# Reading a Toxin Surface: Helix, Loop and the Groove Between

## The site and the starting material

The chemical problem here is a mixed surface. One side is a stretch of target helix that shows mostly polar and positively charged side chains, with a single leucine among them. The other side is a set of loops carrying greasy residues, an exposed tyrosine and some acidic groups. A binder has to cover the greasy parts without burying unpaired charge, and it has to satisfy the polar parts without losing its grip.

The target is a VapC family toxin of a type II toxin-antitoxin system, from Caulobacteraceae; the sequence shown may be one domain of it. VapC toxins are generally RNA-cutting enzymes. The binder is a 64-residue minibinder with three helices.

Target sequence: MSEGLDLYYWDACIFYEWLKDEPVDRLMKQQVQHILRENKEKRNKICTSVIMHLEVLPKKVGRDEEIKYMGNFSSLHFFDIELDRNILSLAREIKDYYYEEKTETETYKIMSTGDSIQLATAIIHDATEFHTRDNKKKGGNVPLLTLCQTSPNGKICGKYSLKIVSPIAYQGDLLDS

Starting binder sequence: SVRAKYEKEIRDLIENFILPAHPTERDMKMYAILYELQQMLEDGSEDEVKYQQYLAKYYELMAQ

The helical side of the site comprises the target's R26, L27, Q30, Q31, H34 and R37. The loop side comprises D25, P167, I168, A169, Y170, L174, L175, D176 and S177.

Structures and changes in binding alike were computed; nothing here was measured. Each variant was built on the current lead, and its mutations were kept only if predicted binding improved. The first lead was the starting binder, for which the model gave no dependable placement on the target.

## The middle of helix 2

Under Y31L + Y35N, the interface with the target was predicted to become much stronger. Both positions lie on the binder's helix 2. With no reliable starting pose, the tyrosines' contacts could not be read. In the variant, L31 packed against the target's L27, Q31 and I168, and N35 packed against I168. A plausible reason is that leucine suits the greasy L27 and I168, though the two mutations were not separated. Both were carried forward.

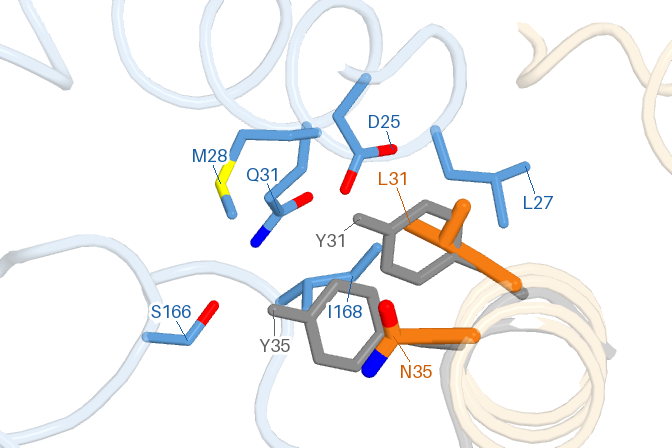
Close-up of Y31L and Y35N, with the old side chains in gray, the new ones in orange and target residues, including L27, Q31 and I168, in blue. Each close-up shows one of several predicted models, with close polar atoms joined by dashes; some don't hold up in repeat predictions, and the text doesn't count them.

Mutations E25L + K29F + L34Y; predicted binding call: much weakened relative to the current lead. All three sit on helix 2. Before the change, E25 hydrogen-bonded to the target's Y170 and packed on it, K29 packed on Y170 and its side chain hydrogen-bonded to the backbone of D176, and L34 covered L27. Afterward the model had no trustworthy placement, so no replacement contacts could be read. Presumably the loss of two polar, charged side chains beside the loop mattered, but the variant cannot assign blame. The lead was unchanged.

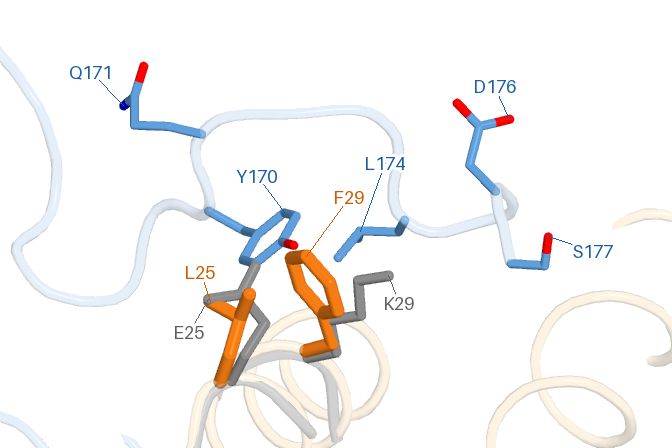
K29F and E25L, with the variant laid onto the earlier design's pose, near the target's Y170, L174 and D176.

Entry for M30I + L31F; relative to the current lead, predicted binding deteriorated. Residue 30 had no steady target contact before or after. F31 still packed on the target's L27 and Q31 and added Q30, but it lost I168. Elsewhere, N35 and Q38 gained packing on L27, while E25 lost its contacts with Y170, L19 lost Q30, and E42 came near D25, another negative charge. The bulkier phenylalanine may have fitted less well than leucine between the two greasy patches. L31 stayed.

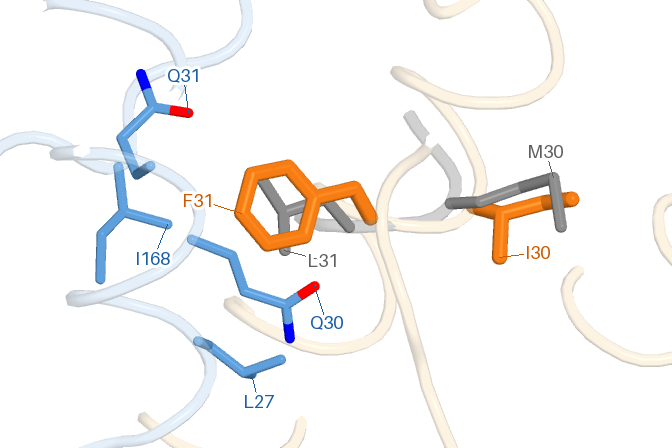
L31F and M30I beside the target's L27, Q30, Q31 and I168.

## Helix 2 beside L174 and D25

From what the model says, E36A + E42K likely enhanced binding. E36 had packed on the target's L174, and A36 only just reached it. A32, itself unmutated, also lost its packing there. E42 had made no steady contact, whereas K42 came just within reach of D25. The lost packing does not explain the gain; a positive charge near the acidic D25 may have helped. Both mutations joined the lead without being tested apart.

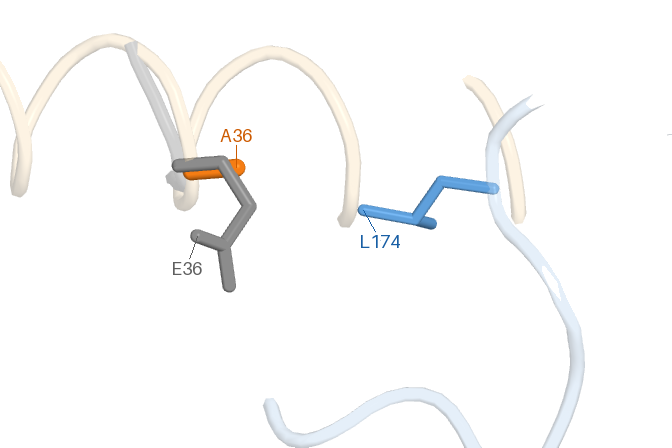
E36A beside the target's L174.

## The first loop and the face of helix 2

Predicted binding verdict, F17A + A32P in the binder: much worsened. F17 lies in the loop after helix 1, where its backbone hydrogen-bonded to the target's R26 and Q30. A32, on helix 2, packed on Y170. Neither contact could be followed into the variant, which had no dependable pose. Proline is a poor fit in the middle of a helix, so A32P is a reasonable suspect, but F17A was never isolated. The lead kept F17 and A32.

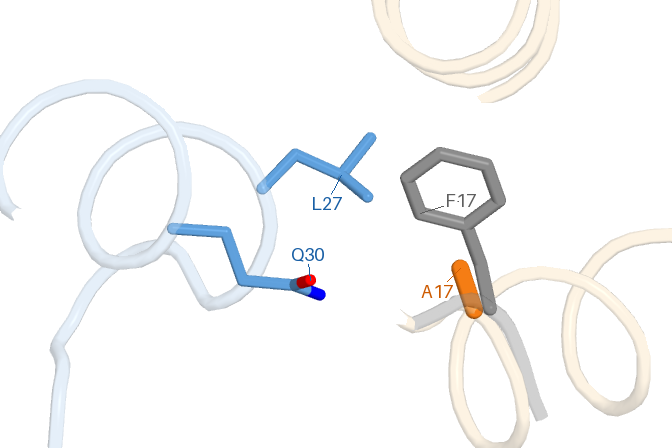
F17A near the target's L27 and Q30.

Under M28S + K29Q + L31Q, the interface with the target was predicted to become much weaker. In the lead, M28 lightly touched the target's Q31, H34 and Y170. K29 packed on Y170 and reached the backbone of D176 with a side-chain hydrogen bond, while L31 covered L27, Q31 and I168. The variant had no pose firm enough to interpret. One likely factor is that polar glutamine and serine replaced greasy side chains facing a partly greasy surface. None of the three was kept.

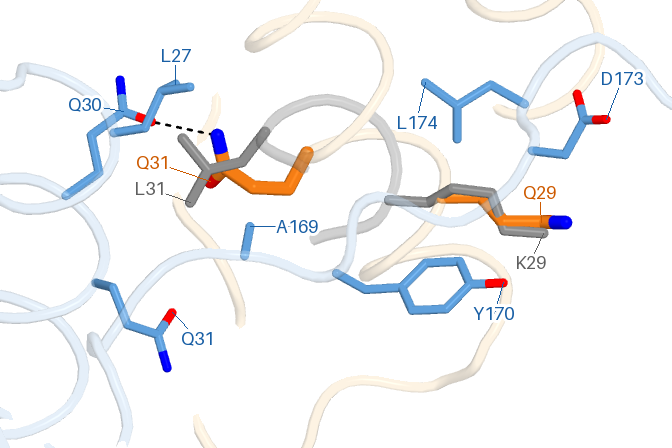
K29Q and L31Q near the target's L27, Q31, Y170 and L174.

Mutations M30K + A32Y + M62K; predicted binding call: improved relative to the current lead. A32 had packed only on the target's Y170; Y32 packed on I168, A169 and Y170. K30 on helix 2 and K62 on helix 3 made no steady contact, as was true of the methionines before them. F17 gained packing on L27, and the N35 side chain gained a hydrogen bond to the backbone of I168. In exchange, E25 lost its hydrogen bond to Y170, K29 its packing there, and L31 its packing on L27. The larger, aromatic Y32 probably covered the loop better, although the lysines came with it. All three became part of the lead.

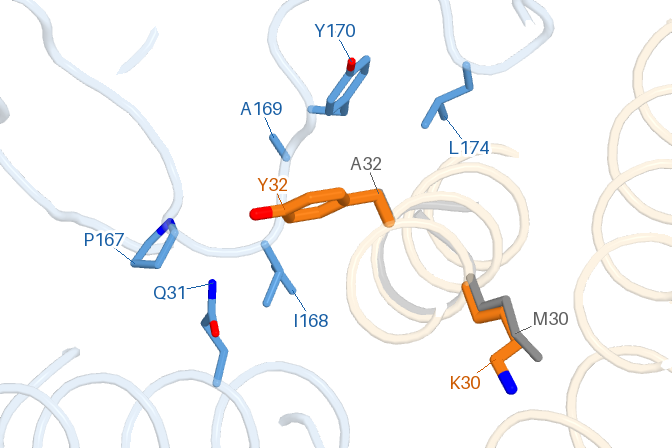
A32Y and M30K near the target's I168, A169, Y170 and L174.

## The loop facing H34 and R37

Entry for P23E + Q53F; relative to the current lead, predicted binding deteriorated sharply. P23, in the loop before helix 2, had packed on the target's H34. E23 kept that packing and added a hydrogen bond to H34 and a salt bridge with R37. On helix 3, F53 packed on L175 just as Q53 had. L31 and Y32 also gained packing, while F17 lost L27 and N35 lost its hydrogen bond to I168. These contacts do not account for so large a drop. It is a useful caution: an added salt bridge does not guarantee a better prediction. The lead stayed put.

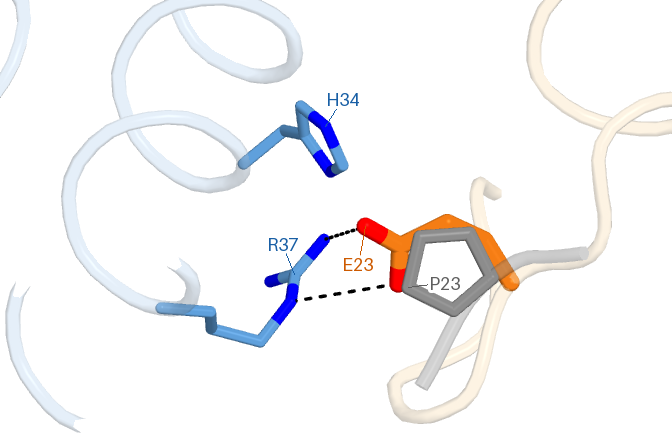
P23E near the target's H34 and R37.

From what the model says, I18T + A21L likely had no effect on binding. Both residues are in the first loop. I18 and T18 alike only grazed the target's R26 and Q30. A21 had given a backbone hydrogen bond to R37, and L21 packed on R37 instead. One contact may simply have offset the other. Neither mutation was adopted.

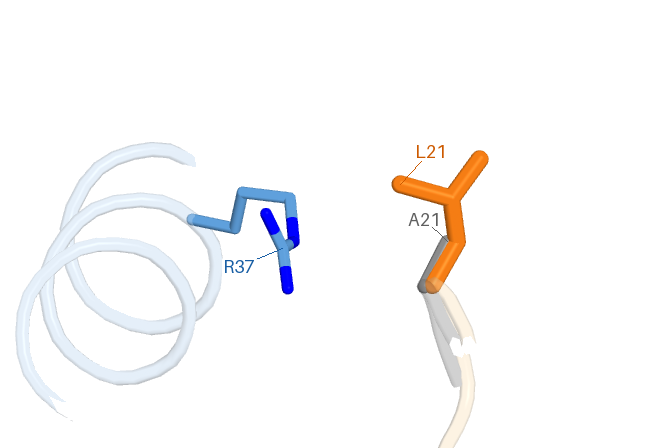
A21L beside the target's R37.

Predicted binding verdict, I14L + L19G in the binder: much worsened. I14, near the end of helix 1, had hydrogen-bonded to the target's R26 through its backbone and packed on L27. L19, in the loop, had made a backbone hydrogen bond to Q30 and packed on Q30 and H34. The variant's placement was too uncertain to show what replaced these contacts. Glycine has no side chain with which to cover Q30 and H34, which may be part of the cause. The lead retained I14 and L19.

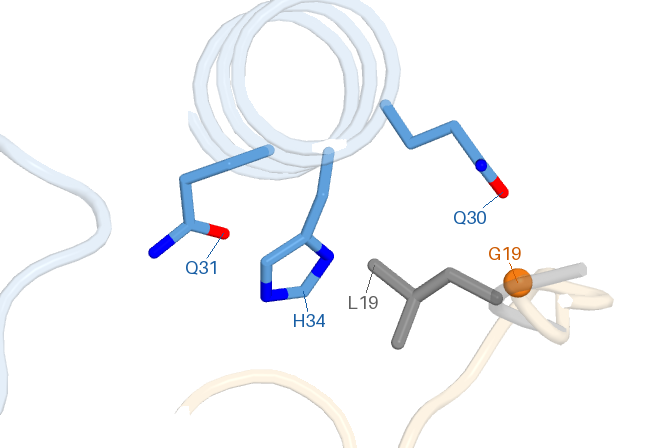
L19G, with the variant laid onto the earlier design's pose, near the target's Q30, Q31 and H34.

## Loop positions paired with residue 35

Under P23L + N35F, the interface with the target was predicted to become much weaker. P23 had packed on the target's H34. N35 had packed on I168 and hydrogen-bonded to its backbone through the side chain. No convincing pose was left in which to trace either residue. Phenylalanine cannot make the side-chain hydrogen bond that asparagine made, a likely but unisolated cost. Both original residues remained.

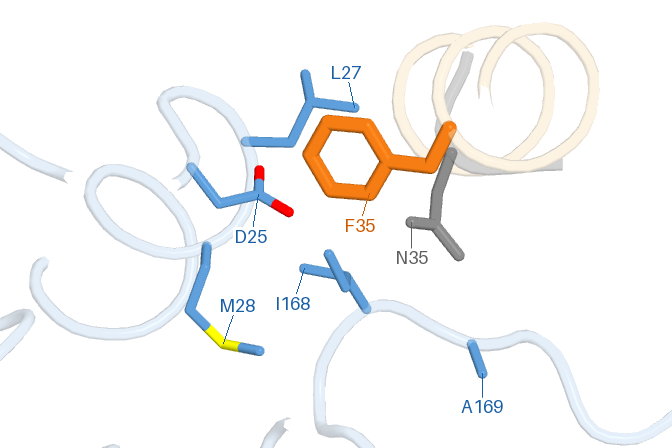
N35F, with the variant laid onto the earlier design's pose, near the target's D25, L27 and I168.

Mutations L19K + N35D; predicted binding call: much weakened relative to the current lead. The contacts at risk were L19's backbone hydrogen bond to the target's Q30, its packing on Q30 and H34, and N35's packing and hydrogen bond at I168. The model again could not place the variant dependably. Lysine puts a charge where a greasy side chain had packed, which may have hurt, but N35D changed at the same time. The lead did not move.

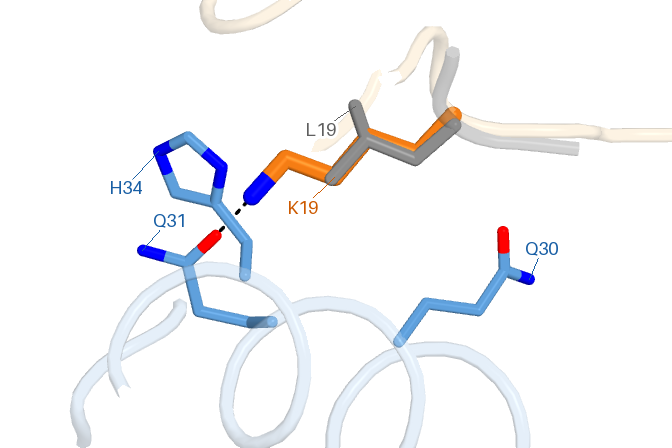
L19K near the target's Q30, Q31 and H34.

## From the end of helix 1 to helix 3

Entry for E15R + F17V; relative to the current lead, predicted binding deteriorated. The backbone of residue 15 kept its hydrogen bond to the target's R26, and that of residue 17 kept its bonds to R26 and Q30. What disappeared was F17's packing on L27, while Q38 gained some packing there. Valine is smaller than phenylalanine and probably covered L27 less well, though E15R may have contributed. Neither was retained.

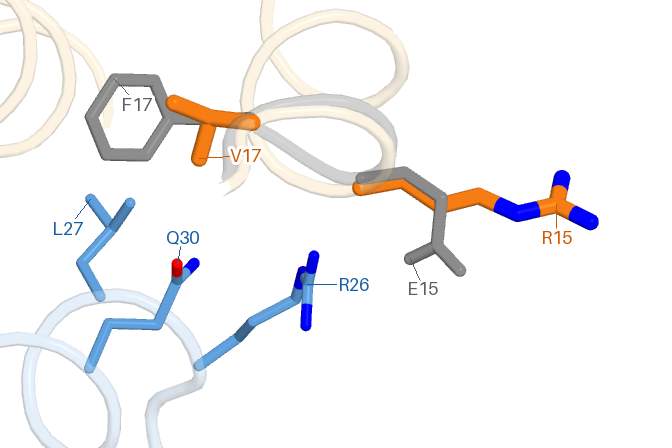
F17V and E15R near the target's R26, L27 and Q30.

From what the model says, N35E + Q38K + E60H likely diminished binding. E35 still packed on the target's I168 but lost the hydrogen bond to its backbone and sat near D25, a like charge. K38 replaced Q38's hydrogen bond to D25 with a salt bridge. Residue 60, on helix 3, made no steady contact either way. Repulsion between E35 and D25 may have outweighed the new salt bridge. N35, Q38 and E60 stayed in the lead.

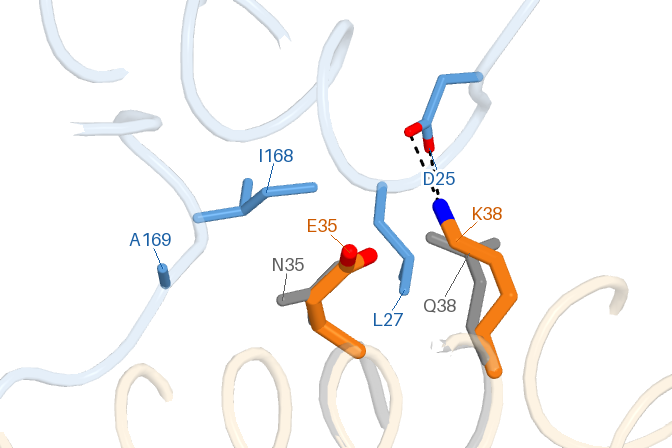
N35E and Q38K near the target's D25, L27, I168 and A169.

Predicted binding verdict, L19D + L31K + K50R in the binder: much worsened. L19 had held the target's Q30 and H34, L31 had packed on I168, and K50 on helix 3 had only brushed L175. The variant had no pose worth reading in detail. Two greasy contact residues became charged at once, a probable reason for the drop; K50R cannot be judged from this result. All three mutations were dropped.

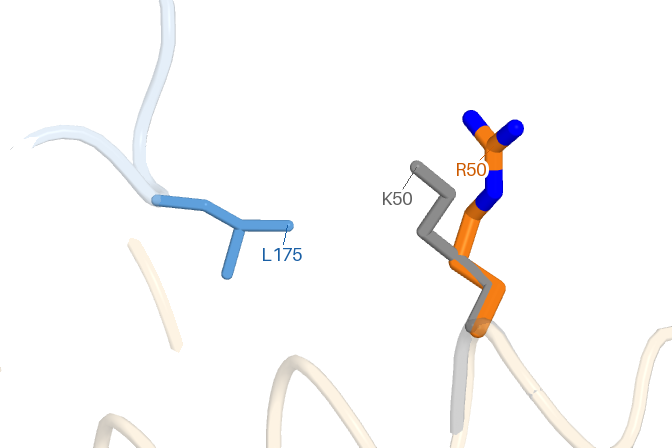
K50R, with the variant laid onto the earlier design's pose, near the target's L175.

Under N35D + Q53N + K57P, the interface with the target was predicted to become much weaker. D35 kept its packing on the target's I168, lost the hydrogen bond there and came close to the like-charged D25. On helix 3, N53 and P57 only skimmed L175, where Q53 and K57 had packed, and K57's hydrogen bond to S177 was gone. F17 also lost L27, while L31 and Y32 gained packing. Like charge at D25 is one likely cost, but the helix 3 changes are confounded with it. The lead held.

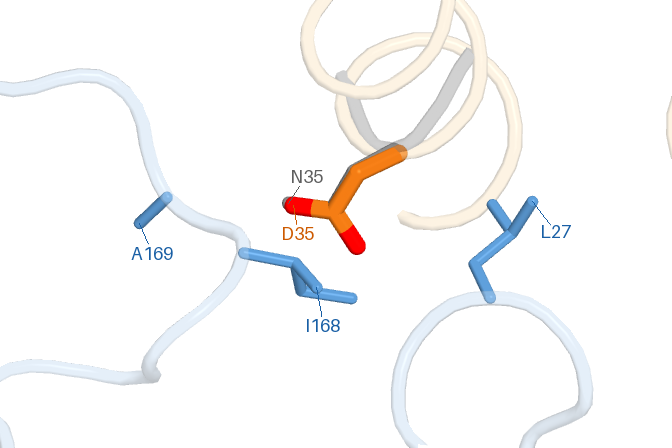
N35D near the target's L27, I168 and A169.

Mutations N16D + E60Y; predicted binding call: unchanged relative to the current lead. At the end of helix 1, residue 16 just touched the target's R26 both before and after. Residue 60 again made no steady contact, and Y32 gained packing on L174. The likely reason is that both mutations lay at the margins of the interface. Neither was taken up.

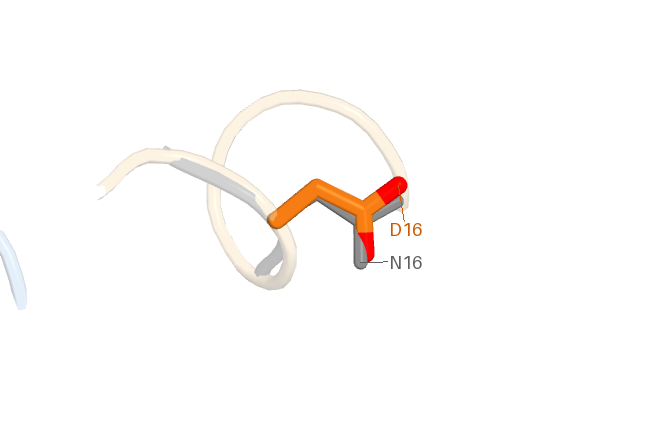
N16D, with no target residue close enough to be drawn.

Entry for K30Q + Y32A; relative to the current lead, predicted binding deteriorated. A32 kept packing on the target's Y170 but lost I168 and A169. N35 lost its hydrogen bond to I168 and F17 its packing on L27, while L31 regained L27 and Q31. Residue 30 made no steady contact in either form. The small alanine probably left the loop less well covered, in line with the earlier A32Y result, though K30Q was not separated from it. Y32 and K30 stayed.

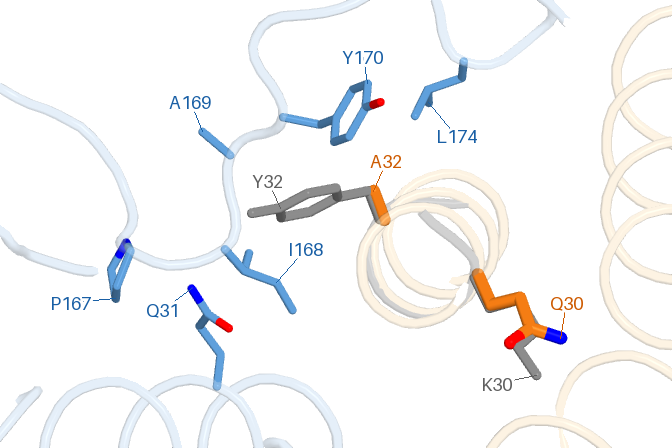
Y32A and K30Q near the target's Q31, I168, A169, Y170 and L174.

## The whole interface

The overall best was the variant that introduced M30K + A32Y + M62K, on top of Y31L + Y35N and E36A + E42K. Its predicted binding was far better than the starting binder's, and the model placed it with confidence.

Final binder sequence: SVRAKYEKEIRDLIENFILPAHPTERDMKKLYILNALQQMLKDGSEDEVKYQQYLAKYYELKAQ

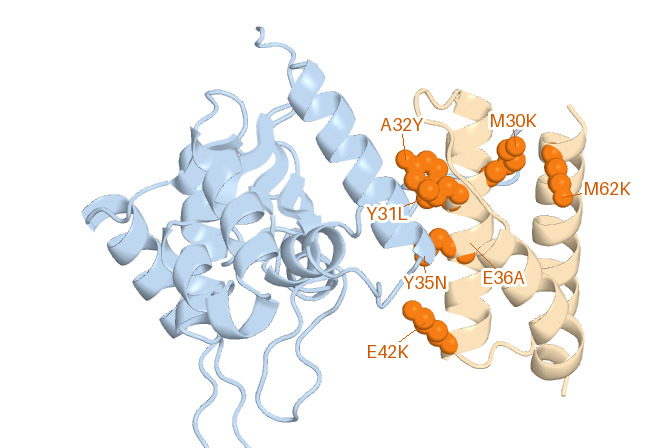
The whole final complex, with the target in pale blue, the binder in pale orange and the side chains that differ from the start as orange spheres.

## What this target wants from a binder

The predictions favor a binder that works both sides of the site. On the helical side, the first loop does much of the holding. The backbones of I14, E15, F17, L19 and A21 hydrogen-bond to the target's R26, Q30 and R37, while side chains cover what lies between. Position 17 favors a large aromatic over L27; alanine and valine both appeared in weakened variants. Position 19 favors a greasy leucine against Q30 and H34; glycine, lysine and aspartate all came with large predicted losses. P23, against H34, is best left alone, since both of its replacements accompanied large losses, one of them despite a new salt bridge.

On the loop side, helix 2 carries the load. Position 31 favors leucine over phenylalanine, glutamine or lysine. Position 32 favors tyrosine, spread over I168, A169 and Y170; alanine covers less, and proline is a risk inside the helix. Position 35 favors asparagine, which is neutral and able to hydrogen-bond to the backbone of I168. Aspartate and glutamate can bring a like charge near D25, and phenylalanine gives up the hydrogen bond. K29, which reaches the backbone of D176, also seems worth keeping. On helix 3, Q53, Y54 and K57 cover L174 and L175, and K57 adds a hydrogen bond to S177; the two variants that changed this stretch at 53 or 57 fell sharply.

Some positions look more forgiving. I18T + A21L and N16D + E60Y left predicted binding where it was. Near D25, positive charge at position 42 accompanied a gain, yet K38 arrived in a weakened variant, so charge pairing alone is not a reliable guide.

Most of these lessons come from mutations made together, so they are best held as working hypotheses. The safest next tests would change one of these positions at a time.